User: I have a 92-residue minibinder for the [ribosomal protein bS18]-alanine N-acetyltransferase from Armatimonadota.

Target: MAGYQVEPMLESHMAAVMELERICNPAPWSESSFQAELSNHQATYLVATHNTTLVGFAGYWSIIDEAHVTNIAVHPNHRRNGVGRLLMERILEAAKTTDHTCSTLEVRAGNVAAITLYEKLGFVRCGLRKGYYPKDKEDAVVMWLYGLT

Starting design: GKDEFFEDLFDAMEYVLEEEKDEFKDDKEREEFRKLLRKRIKELRKETDDNVTATDVDKAFKDFVKKYNKPVFKFMATETIKQLMKVRLAKQ

Predicted complex (target, then binder):
């Protein structure tokens, strides 16, 4: 991945994170929510940069031995360049090194590209949450990755 | 508050013990786990301040869930932790 770097999310990233969140999420989290996540011992957040410009982020909550992915966002101009895969690989690597045995996520049922990526990473479809997303009531597909250790 | 949280947690414990009784070998095993769960929840209550955190619950149950390996106990713990994390975000 030429020119792409992944590193921990820091407070110094917050302005760029909020801009990307506004672009990517129809129901964006607040800045104070992301700041609270940086001090949350149960949370891990990573950013992807391209030549120092923030182009993506992802995070998860540690819940017992499960890594619950909470966010993944990639700037539209950098989609299909492998940034989403890179972020997910690094999230899963971080979870594995801290003794998580599995991972789970929810994804919009219509997001075929993301579902395809997650299946290539080994996630399997396990369920559906009807009307899950608040603005448009889109269903969420629940996916699990087992055998992470 | 703290009292309401623990009342709800004891109710969740009783729910999983009764609704998932087929996950247990017999009533004796189920009663043994009731005692173990009750003891663990009481220990958590003694060791927490007025505001129970997701980290408190995770620490209290991580080894318990691993040791006894019952899906219903893991479900109870993970849903409790997830709810506490969601409430924390909603305060922001």
């Amino acid at each position: 991945m030429a020119g792409y770097q992944v590193e921990p999310m820091l407070e110094s990233h917050m302005a760029a994170v909020m801009e990307l969140e506004r672009i990517c999420n129809p129901a964006p989290w607040s800045e104070s929510s992301f700041q609270a996540e940086l001090s949350n011992h149960q949370a891990t957040y990573l950013v992807a940069t391209h030549n120092t410009t923030l182009v993506g982020f992802a995070g998860y909550w540690s819940i017992i031995d499960e890594a619950h992915v909470t966010n993944i966002a990639v700037h539209p101009n950098h989609r299909r360049n492998g940034v989403g895969r890179l972020l997910m690989e690094r999230i899963l690597e971080a979870a594995k090194t801290t003794d998580h045995t599995c991972s789970t996520l929810e994804v919009r049922a219509g997001n075929v590209a993301a579902i395809t990526l997650y299946e290539k990473l080994g996630f399997v479809r396990c369920g559906l949450r009807k009307g899950y997303y608040p603005k448009d009531k889109e269903d969420a597909v629940v996916m699990w990755l087992y055998g992470l250790t | 508050g703290k009292d309401e949280f623990f009342e709800d947690l004891f109710d969740a414990m009783e729910y999983v013990l009764e609704e998932e009784k087929d996950e247990f070998k017999d009533d004796k095993e189920r009663e043994e786990f009731r005692k173990l769960l009750r003891k663990r929840i009481k220990e958590l209550r003694k060791e927490t301040d007025d505001n129970v955190t997701a980290t408190d619950v995770d620490k209290a149950f991580k080894d318990f869930v691993k040791k006894y390996n019952k899906p219903v106990f893991k479900f109870m713990a993970t849903e409790t932790i997830k709810q506490l994390m969601k409430v924390r975000l909603a305060k922001q």

How does it sit?

Expert: All structures and outcomes here are computed predictions, untested by experiment. The binder's fourth helix supplies most of the interface. Thr78, Ile81, Lys82 and Met85 gather around the target's Ile63, Lys74 pairs with the target's Asp65 and Glu66, and Leu89 lies against its Trp29, Ser33, Glu37 and Trp61. From the third helix, Asp58 and Lys62 reach the target's Ile64 loop.

User: Is the L89F variant predicted to bind more tightly than this working design?

Expert: No, predicted binding is weaker. Phe89 meets the same four target residues as leucine. The binder's Thr55 gains a hydrogen bond to the target's Gln42, while its Gln92 loses one to Ser32. The rigid ring may fit less comfortably, so Leu89 stays.

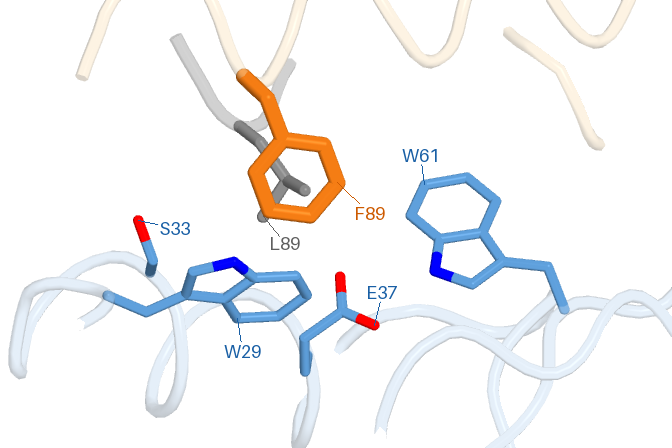
L89F is shown with the old side chain gray, the new one orange, and the target's Trp29, Ser33, Glu37 and Trp61 blue. Only one of the repeated predictions is pictured each time, with dashes for its possible hydrogen bonds; some don't hold up in repeat predictions, and the text doesn't count them.

User: Does D58A give the target a stronger partner in the prediction?

Expert: Yes, a stronger one, and it becomes the working design. Asp58 touched the target's Gln42 and hydrogen-bonded to its Ile64 backbone, whereas alanine only grazes them. The binder's Lys74 also loses the target's Glu66. However, Thr55 now bonds to the target's Gln42, and Lys82 reaches its Trp61 and His68, so the benefit may come from the binder settling differently.

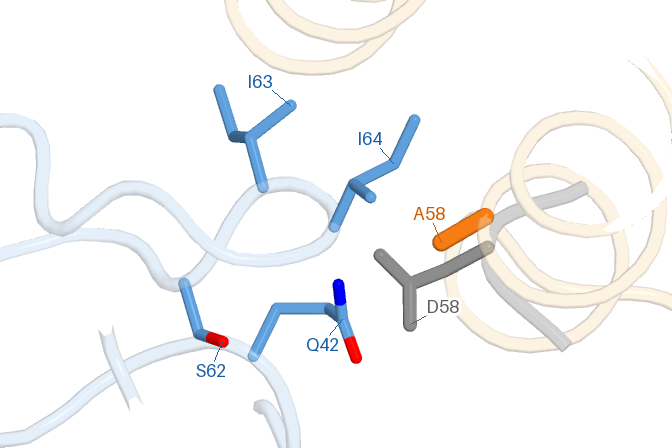
D58A is shown near the target's Gln42 and Ile64.

User: If the binder carried T78V, would its modelled binding get stronger?

Expert: Yes, the modelled binding strengthens, and the mutation is kept. Thr78 lay against the target's Ile63 and Ile64, while valine meets Ile63 and Glu66. Replacing a hydroxyl with a methyl plausibly suits this largely hydrophobic spot. The binder's Glu20 also gains a salt bridge to the target's Arg129.

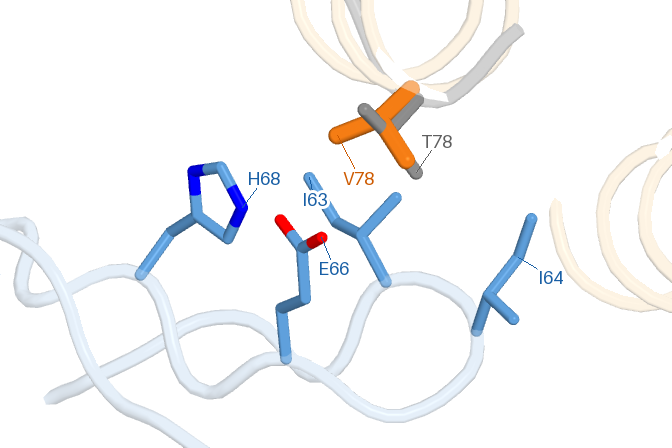
T78V is shown beside the target's Ile63, Ile64 and Glu66.

User: Is A54T/E79A/K86R expected to make the binder stick better?

Expert: No, predicted binding is far worse, with no reliable placement on the target. Previously Ala54 skimmed the target's Gln42, Glu79 paired with its Arg129, and Lys86 rested on its Trp61. Losing the charge pair could matter, but no single mutation can be blamed.

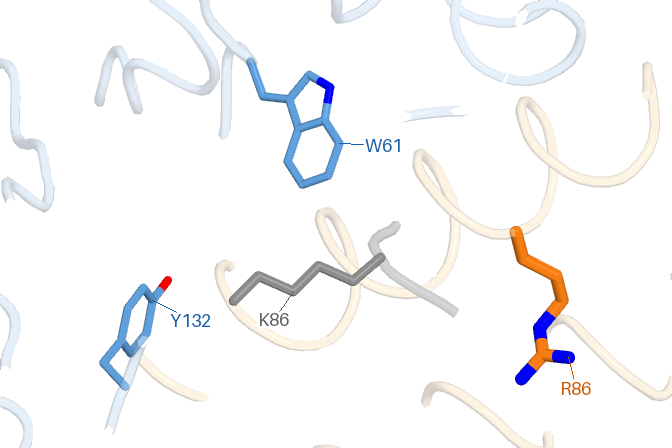
K86R is overlaid on the earlier pose, near the target's Trp61 and Tyr132.

User: Does K46E/A54F/A58D bind more tightly in the model?

Expert: Yes, modelled binding is tighter, and all three join the working design. Position 46 has no lasting target contact either way. Phe54 reaches the target's Asn40, and the restored Asp58 hydrogen-bonds to its Gln42 and Ile64 backbone. The binder's Val78 and Gln92 add contacts too. The credit can't be divided, but aspartate at 58 is evidently acceptable in this setting.

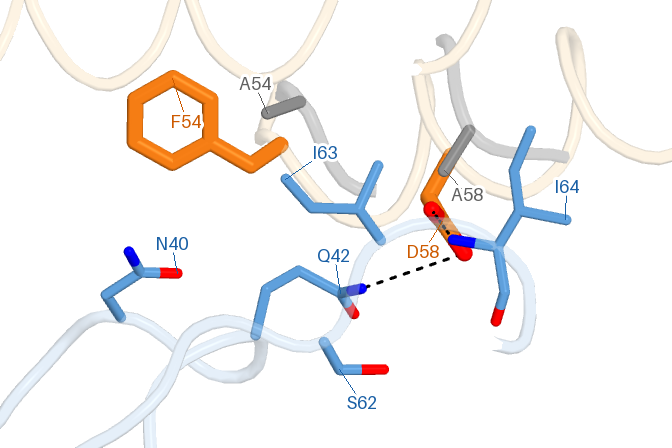
A58D and A54F are shown with the target's Asn40, Gln42 and Ile64.

User: Would F61S/I81L/L89K make a stronger predicted partner?

Expert: No, a far weaker one is predicted. Ser61 sits closer to the target's Ile64 than phenylalanine did, and Leu81 keeps its Ile63 and Ile64. Lys89 exchanges the target's Glu37 for Trp61 and loses a backbone hydrogen bond to Ser33. The binder's Phe54 and Glu79 lose their partners too. Removing Phe61 might also disturb the binder's own packing, but the cause is unresolved.

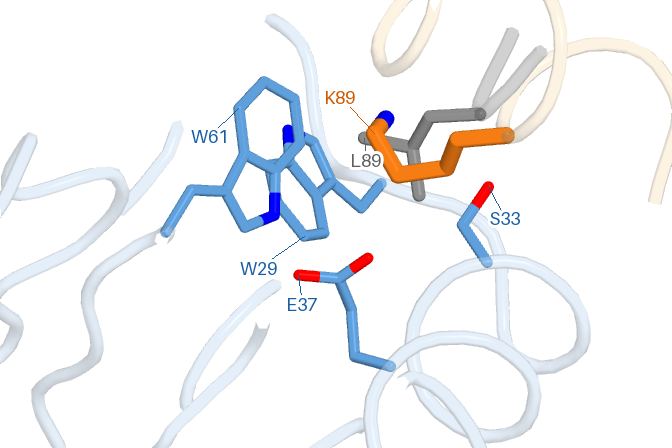
L89K is shown among the target's Trp29, Ser33, Glu37 and Trp61.

User: With E20L/V78A/L89Q, would computed binding strengthen?

Expert: No, computed binding stays about the same, and the working design stands. Leu20 cannot keep the salt bridge to the target's Arg129, and Ala78 largely withdraws from its Ile63, Ile64 and Glu66. Gln89 stays against the target's Trp29 and adds a side-chain hydrogen bond to Ser33. Gains and losses may cancel.

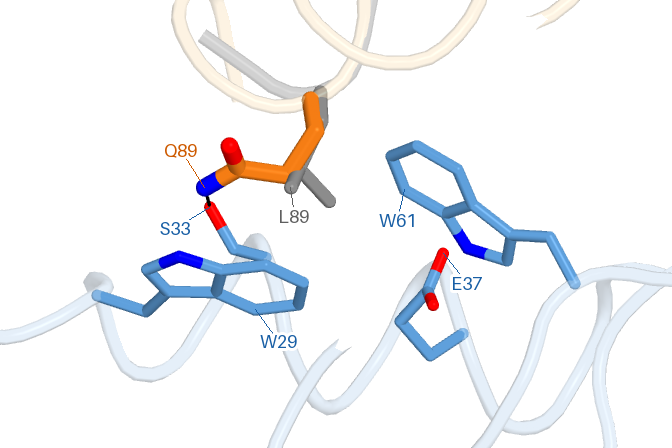
L89Q is shown with the target's Trp29, Ser33 and Glu37.

User: Does F54N/D58N/K82L improve predicted binding?

Expert: No, it worsens the prediction. Asn54 only brushes the target's Asn40, and Asn58 keeps the bond to its Ile64 backbone but loses the one to Gln42. Leu82 still lies on the target's Trp61 and Ile63, but cannot replace lysine's hydrogen bond to His68 or salt bridge to Glu106. Both salt bridges to the target's Arg129 also go. These polar losses plausibly explain why the variant is set aside.

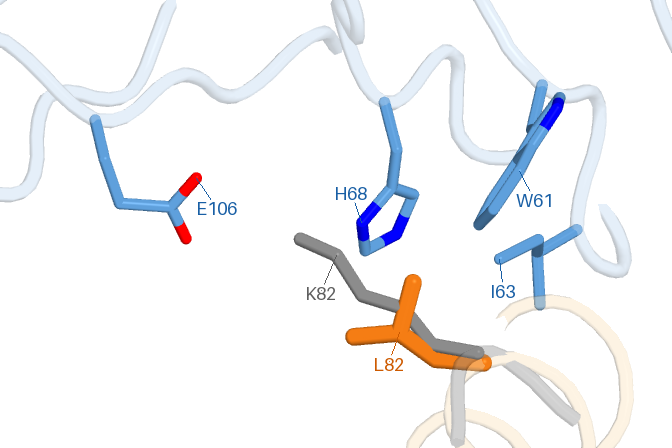
K82L is shown with the target's Trp61, Ile63, His68 and Glu106.

User: Is T55S/D58S/L89W predicted to bind more tightly?

Expert: No, predicted binding is much weaker. Both serines lose their predecessors' hydrogen bonds to the target's Gln42. Trp89 keeps leucine's neighbours but not its backbone bond to the target's Ser33, and the binder's Lys82 loosens from the target's Trp61 and His68. Lost bonds and added bulk could each contribute.

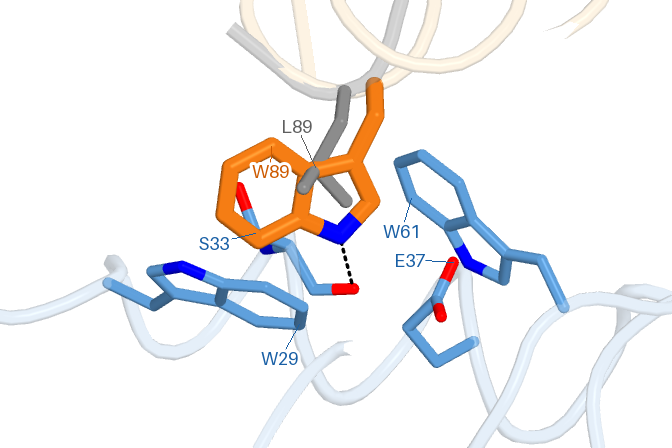
L89W is shown beside the target's Trp29, Ser33 and Glu37.

User: Does K74L give the target a stronger partner in the model?

Expert: No, a much weaker one, and the model finds no dependable arrangement for the pair. Lys74 formed a salt bridge with the target's Asp65, next to the equally acidic Glu66. Leucine cannot answer those charges. Since this mutation comes alone, it suggests that the positive charge helps anchor the binder.

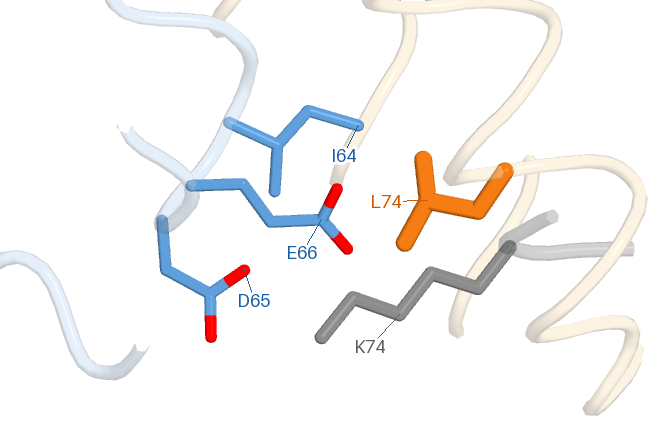
K74L is overlaid on the earlier pose, near the target's Ile64, Asp65 and Glu66.

User: Would F54N/K82L/Q92H strengthen the expected binding?

Expert: No, it is expected to weaken greatly, and the binder's placement becomes uncertain. The mutations alter Phe54's contact with the target's Asn40, Lys82's links to its His68 and Glu106, and Gln92's seat against its Ser32, Ser33 and Ala36. F54N and K82L also appeared in a milder setback, which casts suspicion on Q92H, but that variant carried D58N as well.

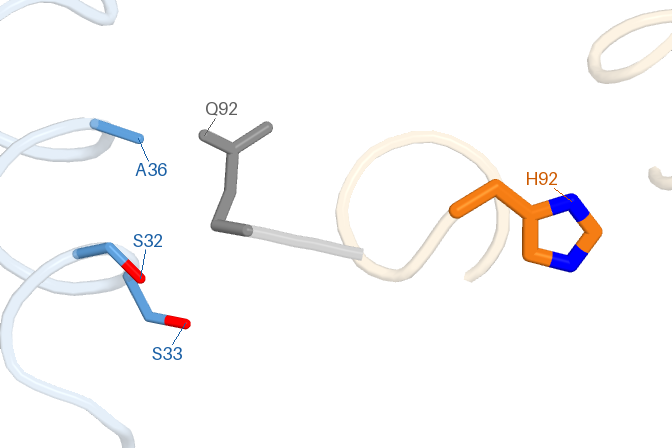
Q92H is overlaid on the earlier pose, near the target's Ser32, Ser33 and Ala36.

User: Is K86L predicted to make it stick better?

Expert: No, predicted binding stays roughly where it was. Lys86 rests on the target's Trp61 and hydrogen-bonds to its Tyr132. Leucine keeps only the ring contact, which suggests that the bond is dispensable.

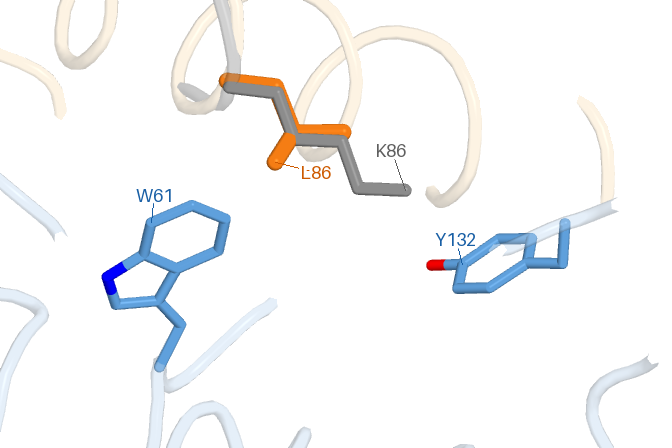
K86L is shown with the target's Trp61 and Tyr132.

User: Does K86I bind more tightly in the prediction?

Expert: No, the prediction is essentially unchanged. Isoleucine likewise covers the target's Trp61 and gives up Tyr132. An aliphatic surface seems sufficient here, and lysine's carbon chain already supplies one, so Lys86 stays.

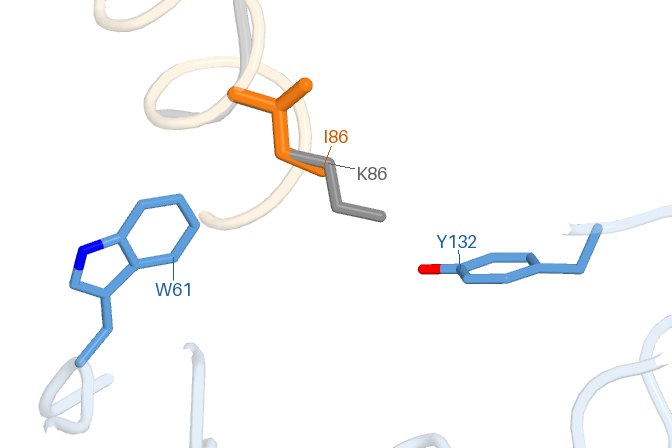
K86I is shown beside the target's Trp61 and Tyr132.

User: Would F54N alone make a stronger modelled partner?

Expert: No, the model gives an equivalent one. Asparagine only skims the target's Asn40 and Gln42, so the ring's contact with Asn40 appears to add little. Phe54 stays, but this step points toward the accompanying mutations in the earlier F54N setbacks.

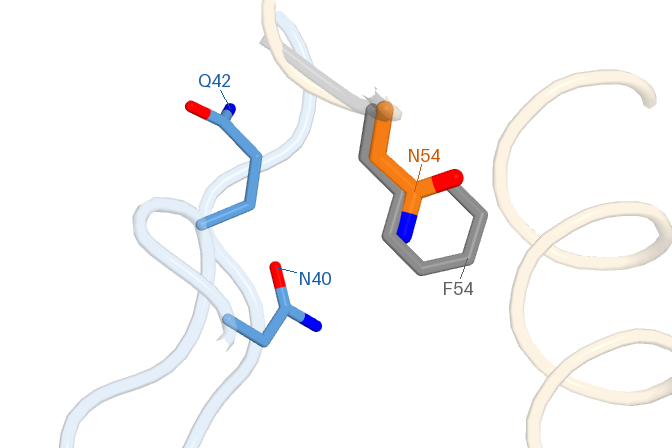
F54N is shown near the target's Asn40 and Gln42.

User: If it carried K62Y/K74E/K86Y, would predicted binding get stronger?

Expert: No, predicted binding weakens sharply. The three lysines met the target's Ile64, Asp65 and Trp61 respectively. Now the binder shifts, and none of their replacements holds a consistent contact. Glu74 would plausibly repel the target's Asp65, in keeping with K74L, though the tyrosines may share the blame.

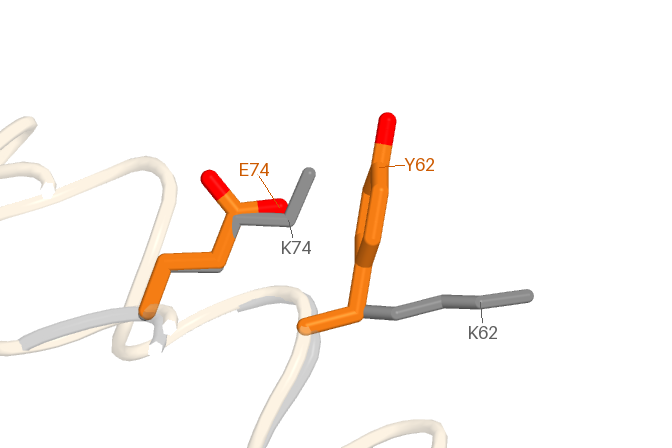
K74E and K62Y are shown with the old binder overlaid on the new pose, and no target residue is near enough to draw.

User: Does T55N/K82H/K86L improve computed binding?

Expert: No, computed binding is far worse. Asn55 loses the hydrogen bond to the target's Gln42, as does the binder's Asp58. His82 bonds to the target's Glu106 and Arg129 but leaves its Trp61, Ile63 and His68, and Leu86 moves from Trp61 to Tyr132. Because K86L alone was tolerated, the other two mutations are likelier causes.

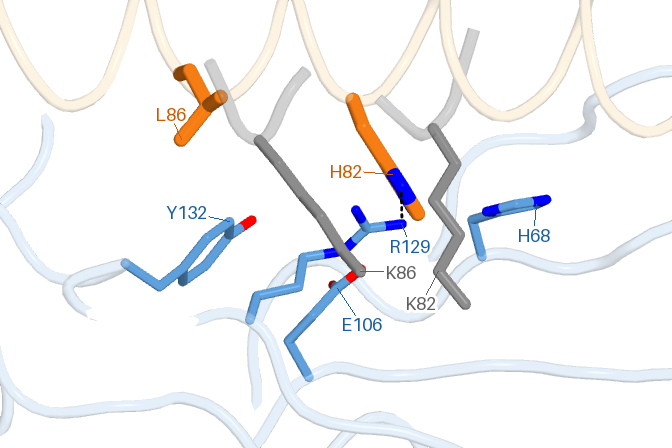
K82H and K86L are shown with the old binder overlaid on the new pose, near the target's His68, Glu106, Arg129 and Tyr132.

User: Is L89N expected to bind more tightly?

Expert: No, expected binding is about the same, so leucine remains. Asn89 keeps the contact with the target's Trp29 and the backbone bond to Ser33, and adds side-chain hydrogen bonds to Ser33 and Glu37. Its shape resembles leucine's, and these bonds may offset the lost hydrophobic surface.

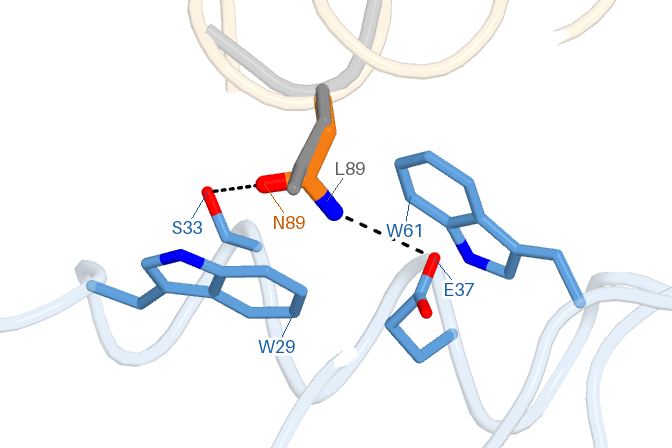
L89N is shown among the target's Trp29, Ser33 and Glu37.

User: Does L89V give the target a stronger predicted partner?

Expert: No, a far weaker one is predicted, without a trustworthy binding position. Leucine reached the target's Trp29, Ser33 and Glu37. Valine is shorter and branches next to the backbone, which could spoil that fit or strain the helix end. Given asparagine's result, shape seems to matter more than hydrophobicity.

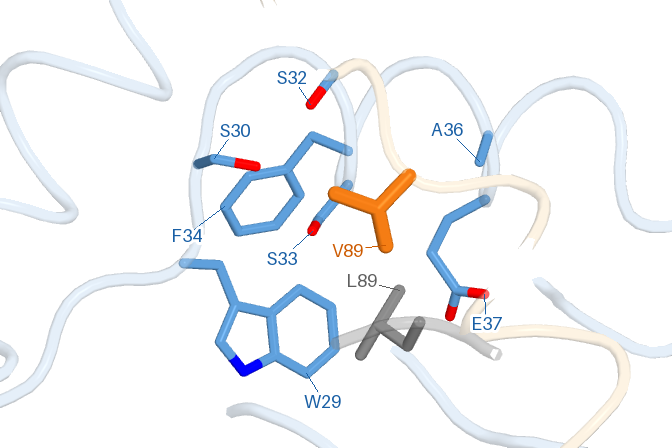
L89V is overlaid on the earlier pose, near the target's Trp29, Ser33 and Glu37.

User: Which design is best overall?

Expert: The working design reached with K46E/A54F/A58D. With Asp58 restored, it differs from the start by K46E/A54F/T78V. It is predicted to bind far better than the start, with a confidently modelled interface.

Final design: GKDEFFEDLFDAMEYVLEEEKDEFKDDKEREEFRKLLRKRIKELREETDDNVTFTDVDKAFKDFVKKYNKPVFKFMAVETIKQLMKVRLAKQ

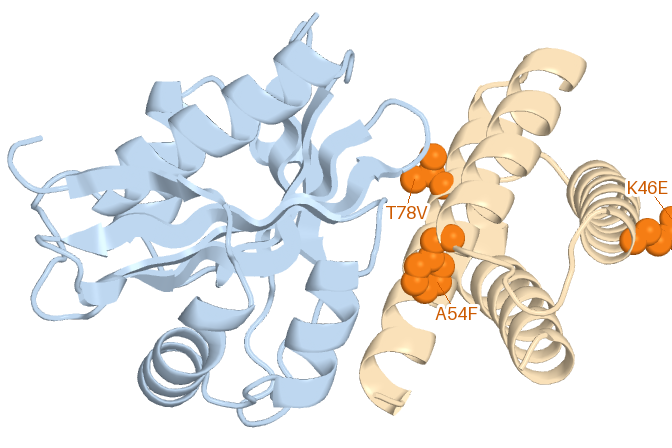
The whole final complex shows the target in pale blue, the binder in pale orange, and side chains that differ from the start as orange spheres.

User: What does this target want from a binder?

Expert: The predictions favor a helix that covers the target's Trp61, Ile63 and Ile64 with nonpolar surface, supplied here by Val78, Ile81, Met85 and the carbon chains of Lys82 and Lys86. Around that patch, they favor Lys74 facing the target's Asp65 and, on evidence from combined mutations, Lys82 reaching its His68 and Glu106, with Thr55 and Asp58 bonding to its Gln42. At 89 they favor leucine or the similarly shaped asparagine against the target's Trp29, Ser33 and Glu37.

Position 54 accepts phenylalanine or asparagine, and 86 accepts lysine, leucine or isoleucine. The binder's salt bridges to the target's Arg129 were lost in one variant without a net predicted cost. The predictions argue most clearly against removing the positive charge at 74 and against valine or phenylalanine at 89, and more tentatively against replacing Lys82.